Designing a nanobody against a UPF0235 protein

A tyrosine, flanked by an arginine and a phenylalanine, sits in a helix of the UPF0235 protein A3I40_04020 from the Parcubacteria group. Together with a strand rich in acidic residues, it marks the site considered here. The binder is a 123-residue nanobody with three variable loops, CDR1, CDR2 and CDR3. All structures and effects on binding are computed estimates that have not been tested by experiment.

Target sequence: MKISVKVRTGAREEGVEEIDDNSFLVRVKAEPIDDKANKALLRVLARYFQVTPSVIKIIHGRSSKHKLIDVPLDNGQL

Starting nanobody: QVQLVESGGGLVQAGGSLRLSCAASGSKFFFHIRGWYRQAPGKERELVAAINIYGTTKYADSVKGRFTISRDNAKNTVYLQMNSLKPEDTAVYYCNFQRTRLFGDVVIPEDYWGKGTPVTVSS

In silico complex, binder last:
Amino acid sequence: MKISVKVRTGAREEGVEEIDDNSFLVRVKAEPIDDKANKALLRVLARYFQVTPSVIKIIHGRSSKHKLIDVPLDNGQL
Amino acid sequence: QVQLVESGGGLVQAGGSLRLSCAASGSKFFFHIRGWYRQAPGKERELVAAINIYGTTKYADSVKGRFTISRDNAKNTVYLQMNSLKPEDTAVYYCNFQRTRLFGDVVIPEDYWGKGTPVTVSS
């Protein structure tokens, strides 16, 4: 599943907000140092989608606050 | 305001089929789990089928092999194909959508319910 993500860094609280169909605003506490912010983004998305962080891939926009991300459709839980 | 709209219920002969549909009208929310419950008169509401965003399904033992749940994530919809219907399947069928919210370290589950669609299976 491919999603569009807008990232807000330096936030007081981490979270996920649905903007539109398959479009999310993600807040992370990490500063806008790409490596740290991208790692925090993957952890937050992994909690939200109930997957491990290592399976989530940044497809496009790794250095941008606007990213295209792939979340694989496996290991779902009911 | 999330509103779930069910359709496809009605009266059917034993051995027949029905297809139920449910959509989250006017919502941009991402729903992690979608499902169907049913309640016959004088009985507790029971799970019939559920599906997550990954296509993982769960069925009540009484409907396995006869009912099939499916979803359309882009339309926020869920379907229940009911085949080989029996009189004991007579109930009001309720659609249920579940979402998970994150607030810091707190996970907040939210459930949404439809008004129900009656299904009557006659012999």
């Amino acid at each position: 599943m491919k999603i569009s993500v807008k990232v807000r860094t330096g936030a007081r609280e981490e979270g996920v907000e649905e903007i539109d169909d398959n479009s999310f605003l993600v807040r992370v506490k990490a500063e806008p140092i790409d490596d740290k912010a991208n790692k925090a983004l993957l952890r937050v998305l992994a909690r939200y989608f109930q997957v491990t962080p290592s399976v989530i891939k940044i497809i496009h926009g790794r250095s941008s606050k606007h990213k295209l991300i792939d979340v694989p459709l496996d290991n779902g839980q009911l | 305001q999330v509103q779930l709209v069910e359709s496809g219920g009605g009266l059917v002969q034993a051995g027949g089929s029905l297809r139920l549909s449910c959509a989250a009208s006017g919502s941009k929310f991402f729903f992690h789990i979608r499902g169907w419950y049913r309640q016959a008169p004088g009985k507790e509401r029971e799970l019939v089928a559920a599906i997550n965003i990954y296509g993982t399904t769960k069925y009540a033992d009484s409907v396995k092999g006869r009912f099939t749940i499916s979803r359309d994530n882009a339309k926020n919809t869920v379907y229940l194909q009911m085949n080989s219907l029996k009189p004991e399947d007579t109930a009001v069928y309720y659609c249920n959508f579940q979402r998970t919210r994150l607030f810091g370290d707190v996970v907040i589950p939210e459930d949404y319910w439809g008004k129900g669609t009656p299904v009557t299976v006659s012999s």

Residues are numbered sequentially along each chain, not by an antibody scheme. Every mutation is in the nanobody, and each step is made on, and compared with, the best design so far, called the current lead. The starting design has no reliably predicted position on the target, so its residues have no contacts we can trust.

Step 1 combines Phe30→Leu in CDR1 with Gly104→Arg in CDR3, trading an aromatic ring for a branched chain and a flexible glycine for a long, positive residue. Computed binding goes down. The variant's placement is also uncertain, so contacts offer no explanation.

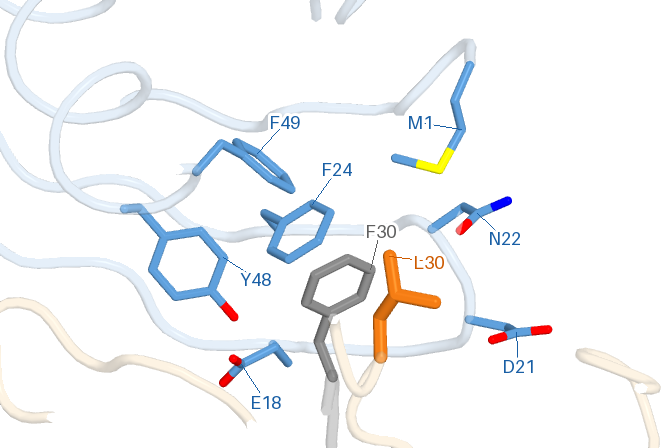
Phe30→Leu near target Met1, Glu18, Tyr48 and Phe49, with the old side chain gray, the new one orange and the target's residues blue. Here and below, any dashes link polar atoms that lie close in one sampled model; only those that persist from model to model count as bonds in the text.

Step 2 pairs Phe30→Ile with Val107→Phe, removing a ring from CDR1 and adding one to CDR3. The result is a poorer predicted binder, still without a dependable pose.

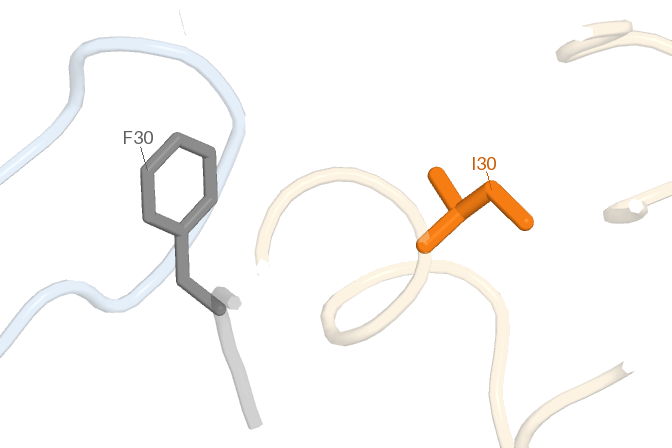
Phe30→Ile, with the old binder laid onto the new pose and no target residue close enough to draw.

In step 3, His32→Phe makes a CDR1 ring nonpolar, while Phe103→Leu shrinks a CDR3 side chain. Computed binding falls, and neither new residue can be assigned a partner.

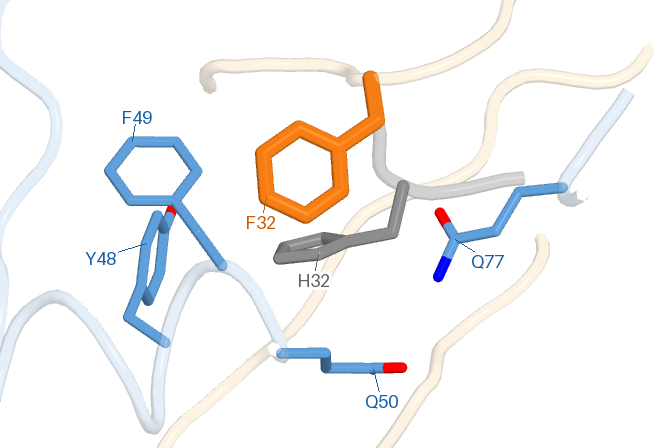
His32→Phe beside target Tyr48, Phe49, Gln50 and Gln77.

Step 4 stays within CDR1, where Phe30→Met and His32→Asn replace two rings with a flexible chain and a small amide. This variant is a poorer predicted binder, and its docking remains unresolved.

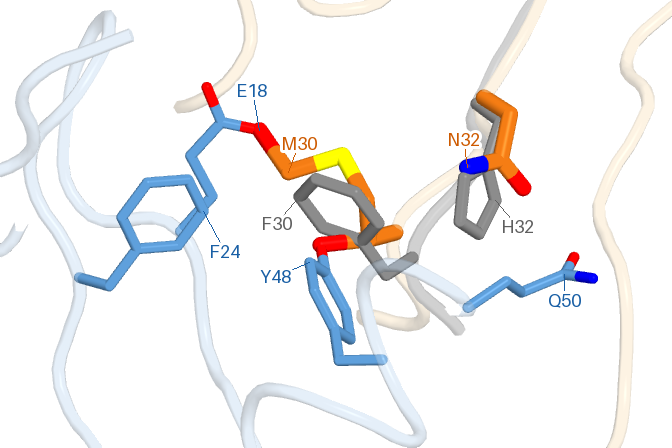
Phe30→Met and His32→Asn near target Glu18, Phe24, Tyr48 and Gln50, with the old binder laid onto the new pose.

Step 5 turns two hydrophobic residues polar through Phe30→Asn and Phe103→Arg. Computed binding drops. An arginine might seem suited to an acidic site, but no credible pose emerges to give it a partner.

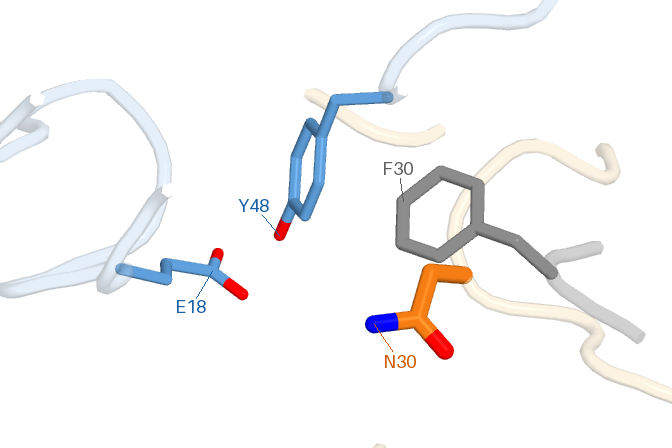
Phe30→Asn near target Glu18 and Tyr48, with the old binder laid onto the new pose.

Step 6 introduces Thr57→Pro in CDR2 and Leu102→Pro in CDR3. Proline restricts the backbone and removes its hydrogen-bond donor. The pair makes a poorer predicted binder, too uncertainly placed to show whether either effect matters.

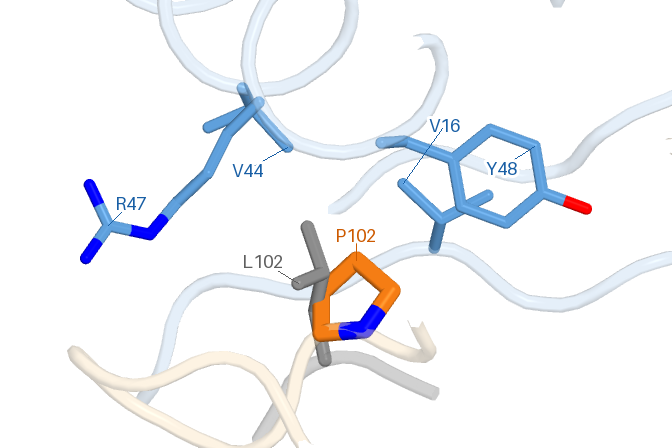
Leu102→Pro near target Val16, Val44, Arg47 and Tyr48.

In step 7, Ile33→Thr adds a hydroxyl to CDR1 and Tyr54→Arg adds a charge to CDR2. Computed binding goes down, with no trustworthy interface to interpret.

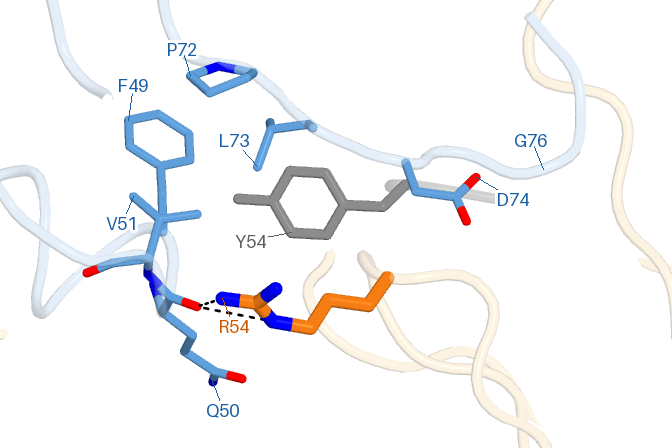
Tyr54→Arg near target Phe49, Gln50, Leu73 and Asp74.

Step 8 makes Phe30→Ile and, in CDR2, Ile53→Leu, changing shape while keeping both positions hydrophobic. Predicted binding is weaker than the lead's, and the pose stays in doubt.

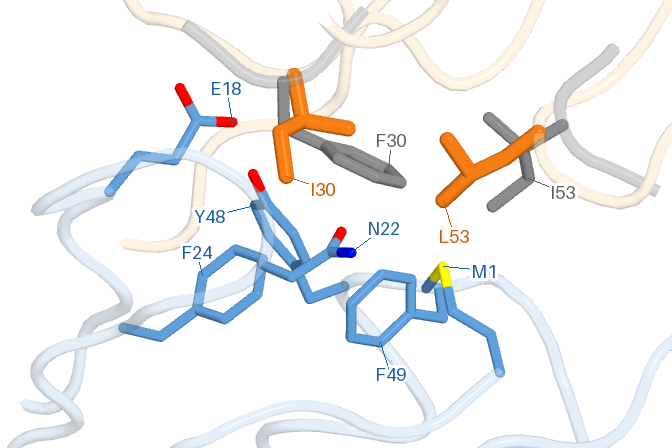
Phe30→Ile and Ile53→Leu, with target Met1, Glu18, Phe24, Tyr48 and Phe49.

Step 9 brings together Phe30→Ile and Ile33→Thr, each seen before with a different companion. This too is a poorer predicted binder with no settled placement. The starting design remains the current lead.

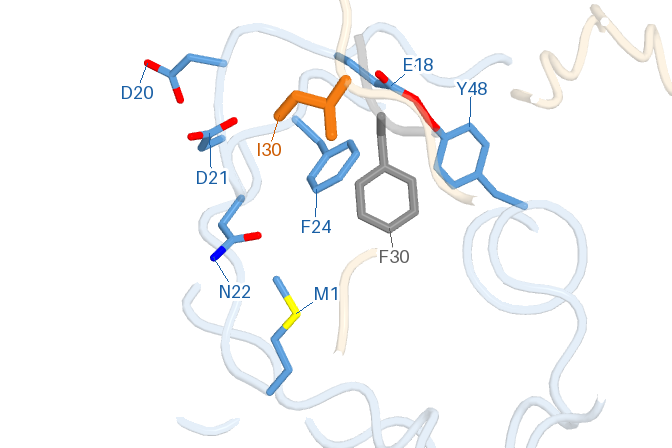
Phe30→Ile near target Met1, Glu18, Asp20, Phe24 and Tyr48.

Step 10 removes two charges, with Lys28→Asn in CDR1 and Glu110→Thr in CDR3. Neither old residue has a known partner. Computed binding goes up sharply, and this variant becomes the current lead, carrying both mutations forward. It also has a pose we can read. Asn28 forms a backbone hydrogen bond with target Asp21, while Thr110 makes no consistent contact. One backbone bond hardly explains so large a gain. The mutations may change the shapes the loops prefer, but that is an inference, and we cannot divide the credit between them.

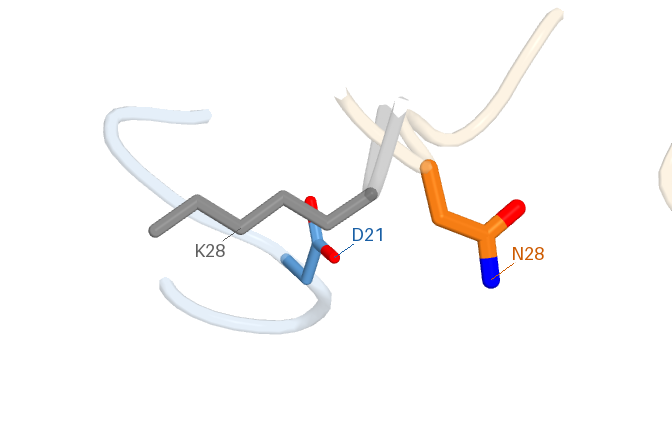
Lys28→Asn beside target Asp21, with the old binder laid onto the new pose.

Step 11 makes Phe30→Asp and, in CDR3, Arg99→Gly. In the current lead, Phe30 rests against target Met1, Phe49 and Leu73 and forms a backbone hydrogen bond with Glu18. Arg99 hydrogen-bonds to the backbone of that same glutamate. Computed binding goes down steeply, and the pose is no longer reliable. A carboxylate is probably ill suited to a hydrophobic patch beside an acidic strand, and glycine has no side chain to replace the arginine's bond. Either change could be responsible.

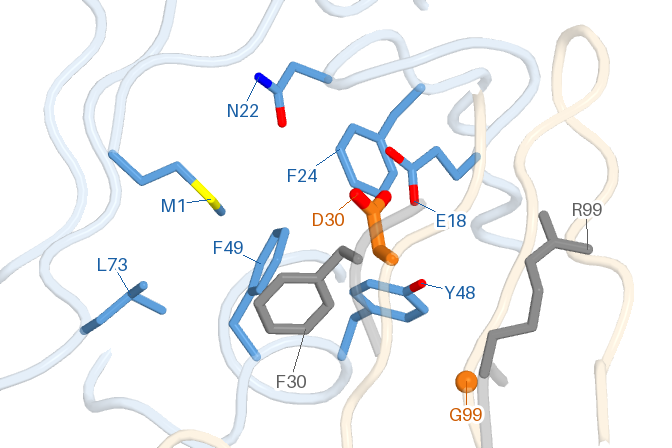
Phe30→Asp and Arg99→Gly near target Met1, Glu18, Phe49 and Leu73, with the variant laid onto the earlier design's pose.

Step 12 combines Gly55→Lys in CDR2 with Phe103→Gly. Gly55 has no regular contact with the target, whereas Phe103 lies against target Glu13. The variant is a poorer predicted binder. It docks differently, with Lys55 forming a salt bridge to target Asp21 and Gly103 holding no steady contact. The lost ring may cost more than the charge pair returns, though the altered pose complicates the comparison. A new salt bridge does not guarantee a better interface overall.

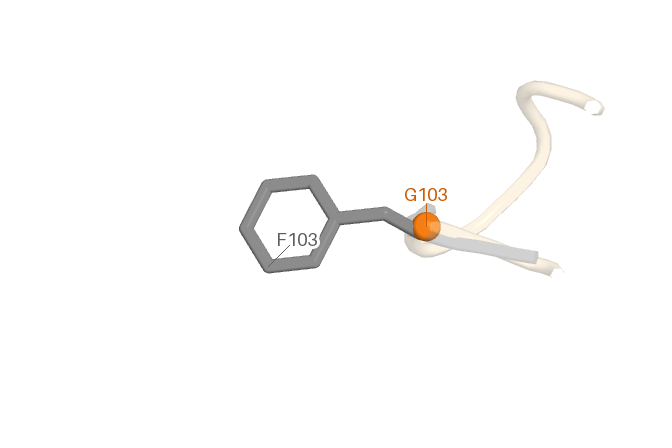
Phe103→Gly, with the old binder laid onto the new pose and no target residue near enough to draw.

In step 13, the mutations are Phe30→Asn and, in CDR3, Arg101→Tyr. Phe30 covers the target's Met1, Phe49 and Leu73 patch, and Arg101 leans on target Glu17. Computed binding falls a long way, and the model can no longer place the nanobody with confidence. Plausibly the polar amide is unwelcome against the hydrophobic patch, or the loss of a positive charge beside Glu17 is costly, or both.

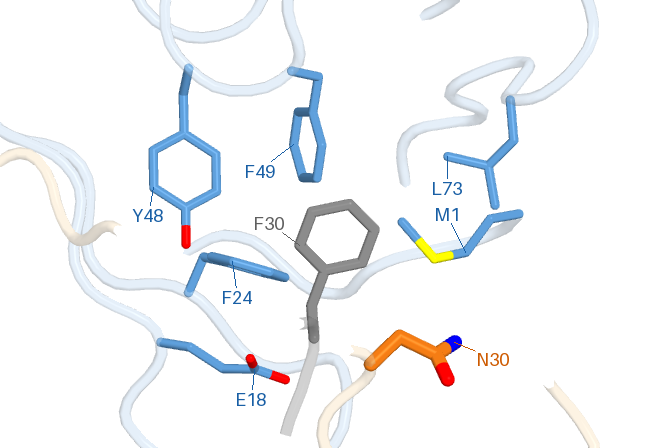
Phe30→Asn near target Met1, Glu18, Phe49 and Leu73, with the variant laid onto the earlier design's pose.

Step 14 pairs Phe30→Ala with Tyr54→Arg. Phe30 has the contacts just described. Tyr54 hydrogen-bonds to the backbone of target Phe49 and Gln50 and packs against Gln50, Leu73 and Leu78. Computed binding is essentially unchanged, and the current lead stays. Ala30 keeps the backbone bond to Glu18 but gives up the hydrophobic packing. Arg54 retains only the bond and packing with Gln50, and the nanobody's Leu102 loses its contact with target Arg47. The shorter list of contacts does not explain the even result. It does show that the ring at position 30 is dispensable in this combination, although Arg54 might be offsetting its loss.

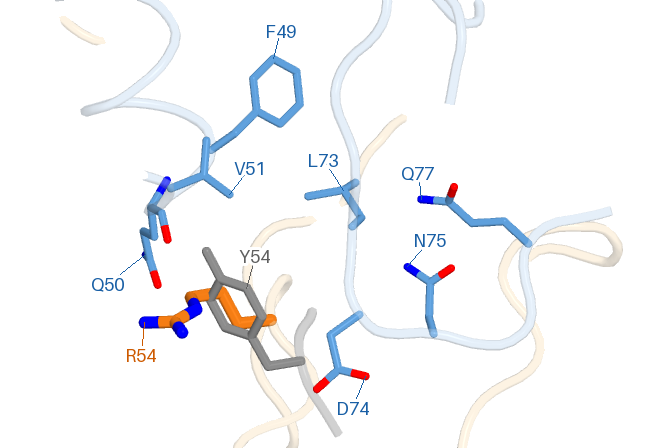
Tyr54→Arg near target Phe49, Gln50, Leu73 and Asp74.

Step 15 makes Phe30→Leu and His32→Val. Phe30 sits on the hydrophobic patch, while His32 packs against target Tyr48 and hydrogen-bonds to its backbone. The variant is a much poorer predicted binder, and its placement becomes uncertain. Since even alanine can be accommodated at position 30, suspicion falls on position 32, where valine's side chain cannot form a hydrogen bond. The two mutations are not separated, however, and leucine's branched shape may also fit badly.

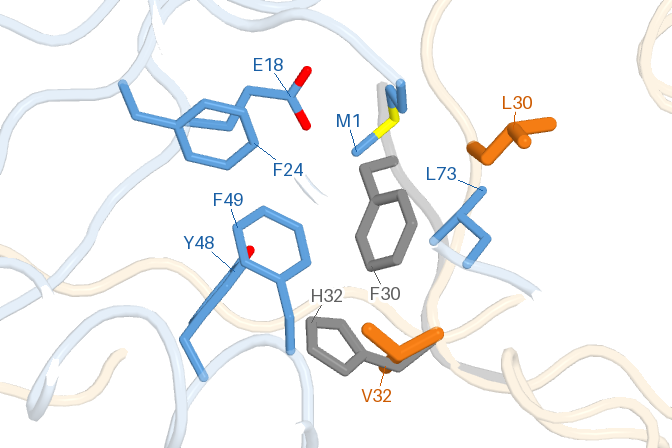
Phe30→Leu and His32→Val near target Met1, Tyr48, Phe49 and Leu73, with the variant laid onto the earlier design's pose.

Step 16 changes CDR3 through Arg101→Lys and Val107→Phe. Arg101 lies along target Glu17, and Val107 has no lasting contact. Computed binding goes up, and both mutations pass into the new current lead. Lys101 still packs on Glu17, preserving a positive charge beside the acid. Phe107 reaches target Arg47 and Tyr48, and the nanobody's Phe30 now touches Tyr48 too. Meanwhile Leu102 leaves target Gly15, and Gly104 loses a backbone hydrogen bond to Arg47. An aromatic ring can pack well against both tyrosine and arginine, so Phe107 is a plausible source of the gain, though it is not tested alone. The same mutation is part of the poorer variant in step 2, which has a different background and companion.

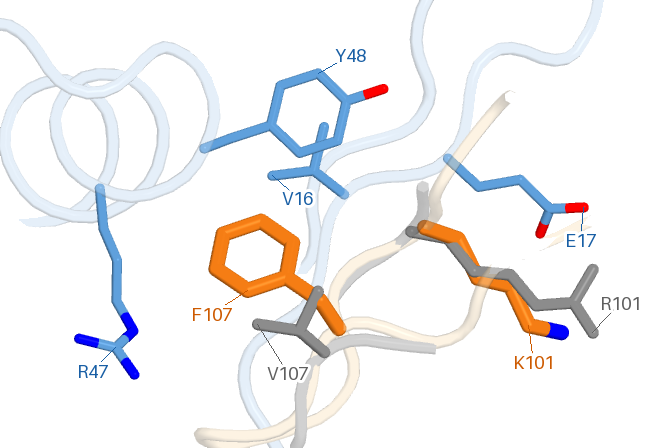
Arg101→Lys and Val107→Phe with target Val16, Glu17, Arg47 and Tyr48.

Step 17 alters neighbors in CDR2, with Ile53→Pro and Tyr54→Arg. Ile53 only grazes target Phe49 and Leu73. Tyr54 bonds to the backbone of Phe49 and Gln50 and, in this lead, packs against Val51 and Leu73. Computed binding goes down. Pro53 just brushes target Leu78, while Arg54 packs on Gln50 and Leu78 and bonds to the Leu78 backbone.

The contacts of CDR1 shift as well. Ser27 and Asn28 gain hydrogen bonds to target Glu18, and Asn28 gains another to Asn22, but Phe29 comes away from Glu18 and Asp20, and Phe30 loses its backbone bond to Glu18. Proline may reshape CDR2 enough to disturb how the adjacent loop sits.

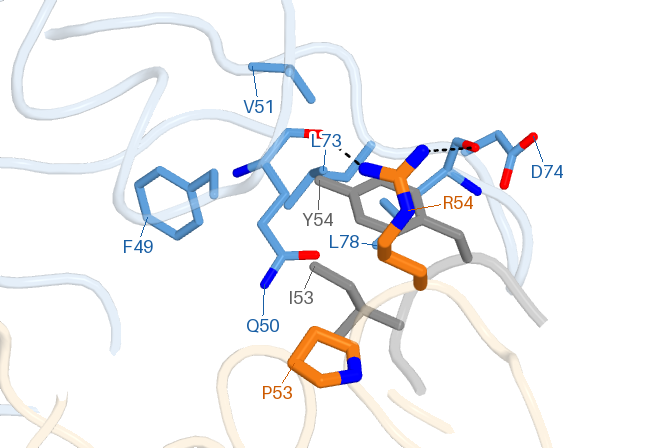
Ile53→Pro and Tyr54→Arg near target Phe49, Gln50, Leu73 and Leu78.

Step 18 combines Tyr54→Arg with Phe103→Trp. Tyr54 again starts with its bonds to the Phe49 and Gln50 backbone and its packing on Val51 and Leu73, while Phe103 touches target Glu13. The variant is a better predicted binder and takes over as the current lead, keeping both mutations. Arg54 bonds to the backbone of target Gln50 and packs against Gln50 and Leu78, and the nanobody's Ile53 settles onto Phe49 and Gln50. Trp103 spans target Glu13 and Arg27, probably because its larger ring system can cover both long side chains. Tyr54→Arg has now appeared in poorer, unchanged and better variants, so its value cannot be judged apart from its companions.

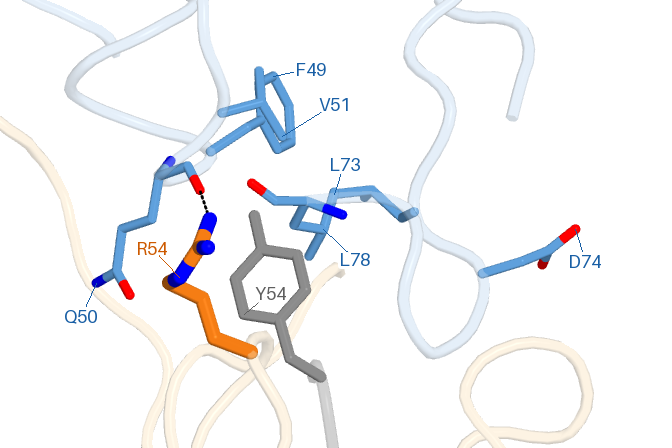
Tyr54→Arg among target Phe49, Gln50, Val51, Leu73, Asp74 and Leu78.

Step 19 makes His32→Leu and, in CDR3, Asp105→Leu. His32 holds target Tyr48 through packing and a hydrogen bond to its backbone, whereas Asp105 makes only glancing contact with target Arg47. Computed binding declines, so the current lead stands. Leu32 packs on Gln50 instead of Tyr48, and Leu105 packs on Arg47. The nanobody's Thr100 gains contact with Tyr48, and Ile53 moves from Phe49 and Gln50 to Leu73. As in step 15, the added hydrophobic character may fail to make up for the histidine's hydrogen bond. Removing a negative charge near Arg47 could also contribute.

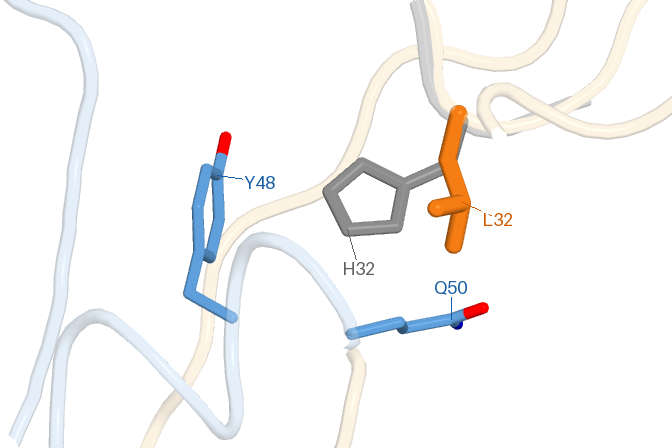
His32→Leu beside target Tyr48 and Gln50.

The best design overall is the one from step 18, carrying Lys28→Asn, Tyr54→Arg, Arg101→Lys, Phe103→Trp, Val107→Phe and Glu110→Thr. It is a far better predicted binder than the start, with an interface modeled at moderate confidence.

Final nanobody: QVQLVESGGGLVQAGGSLRLSCAASGSNFFFHIRGWYRQAPGKERELVAAINIRGTTKYADSVKGRFTISRDNAKNTVYLQMNSLKPEDTAVYYCNFQRTKLWGDVFIPTDYWGKGTPVTVSS

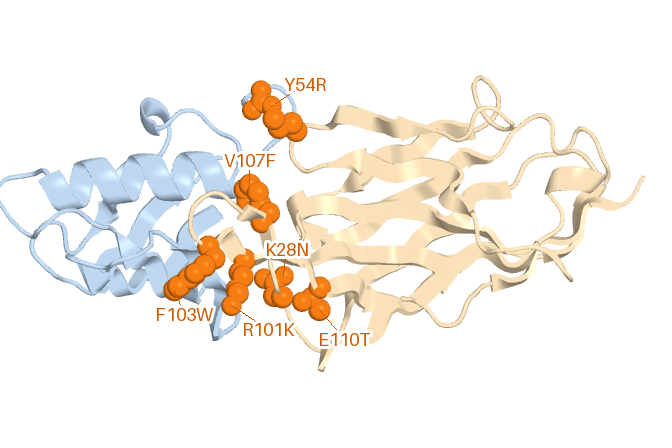
The whole final complex, with the target pale blue, the binder pale orange and the side chains that differ from the start shown as orange spheres.

What does this target want from a binder? The predictions favor surrounding its Tyr48, using a histidine at nanobody position 32 that both packs and hydrogen-bonds, a leucine at 102, an aromatic ring at 107 and a backbone bond from Thr100. Beside it, the target's Met1, Phe49 and Leu73 patch takes a nonpolar residue at position 30, with phenylalanine retained and alanine tolerated in one pairing. Ile53 and Arg54 cover the area around target Gln50.

Along the acidic stretch, the predictions favor backbone hydrogen bonds, from nanobody Gly104 to target Glu14, Leu102 to Val16, Phe30 to Glu18 and Asn28 to Asp21. Ser27 also bonds to Asp21, and Phe29 packs on Glu18 and Asp20. Long, positive side chains at 99 and 101 suit the neighborhood of Glu17 and Glu18, and a large aromatic at 103 reaches Glu13 and Arg27. Thr110 belongs to the pair that brings the large gain, although it has no steady contact itself.

The predictions argue against polar or acidic residues at 30, aliphatic residues at 32, proline at 53, tyrosine at 101 and glycine at 99 or 103. Because every mutation is made with a companion, each of these preferences is an inference from pairs.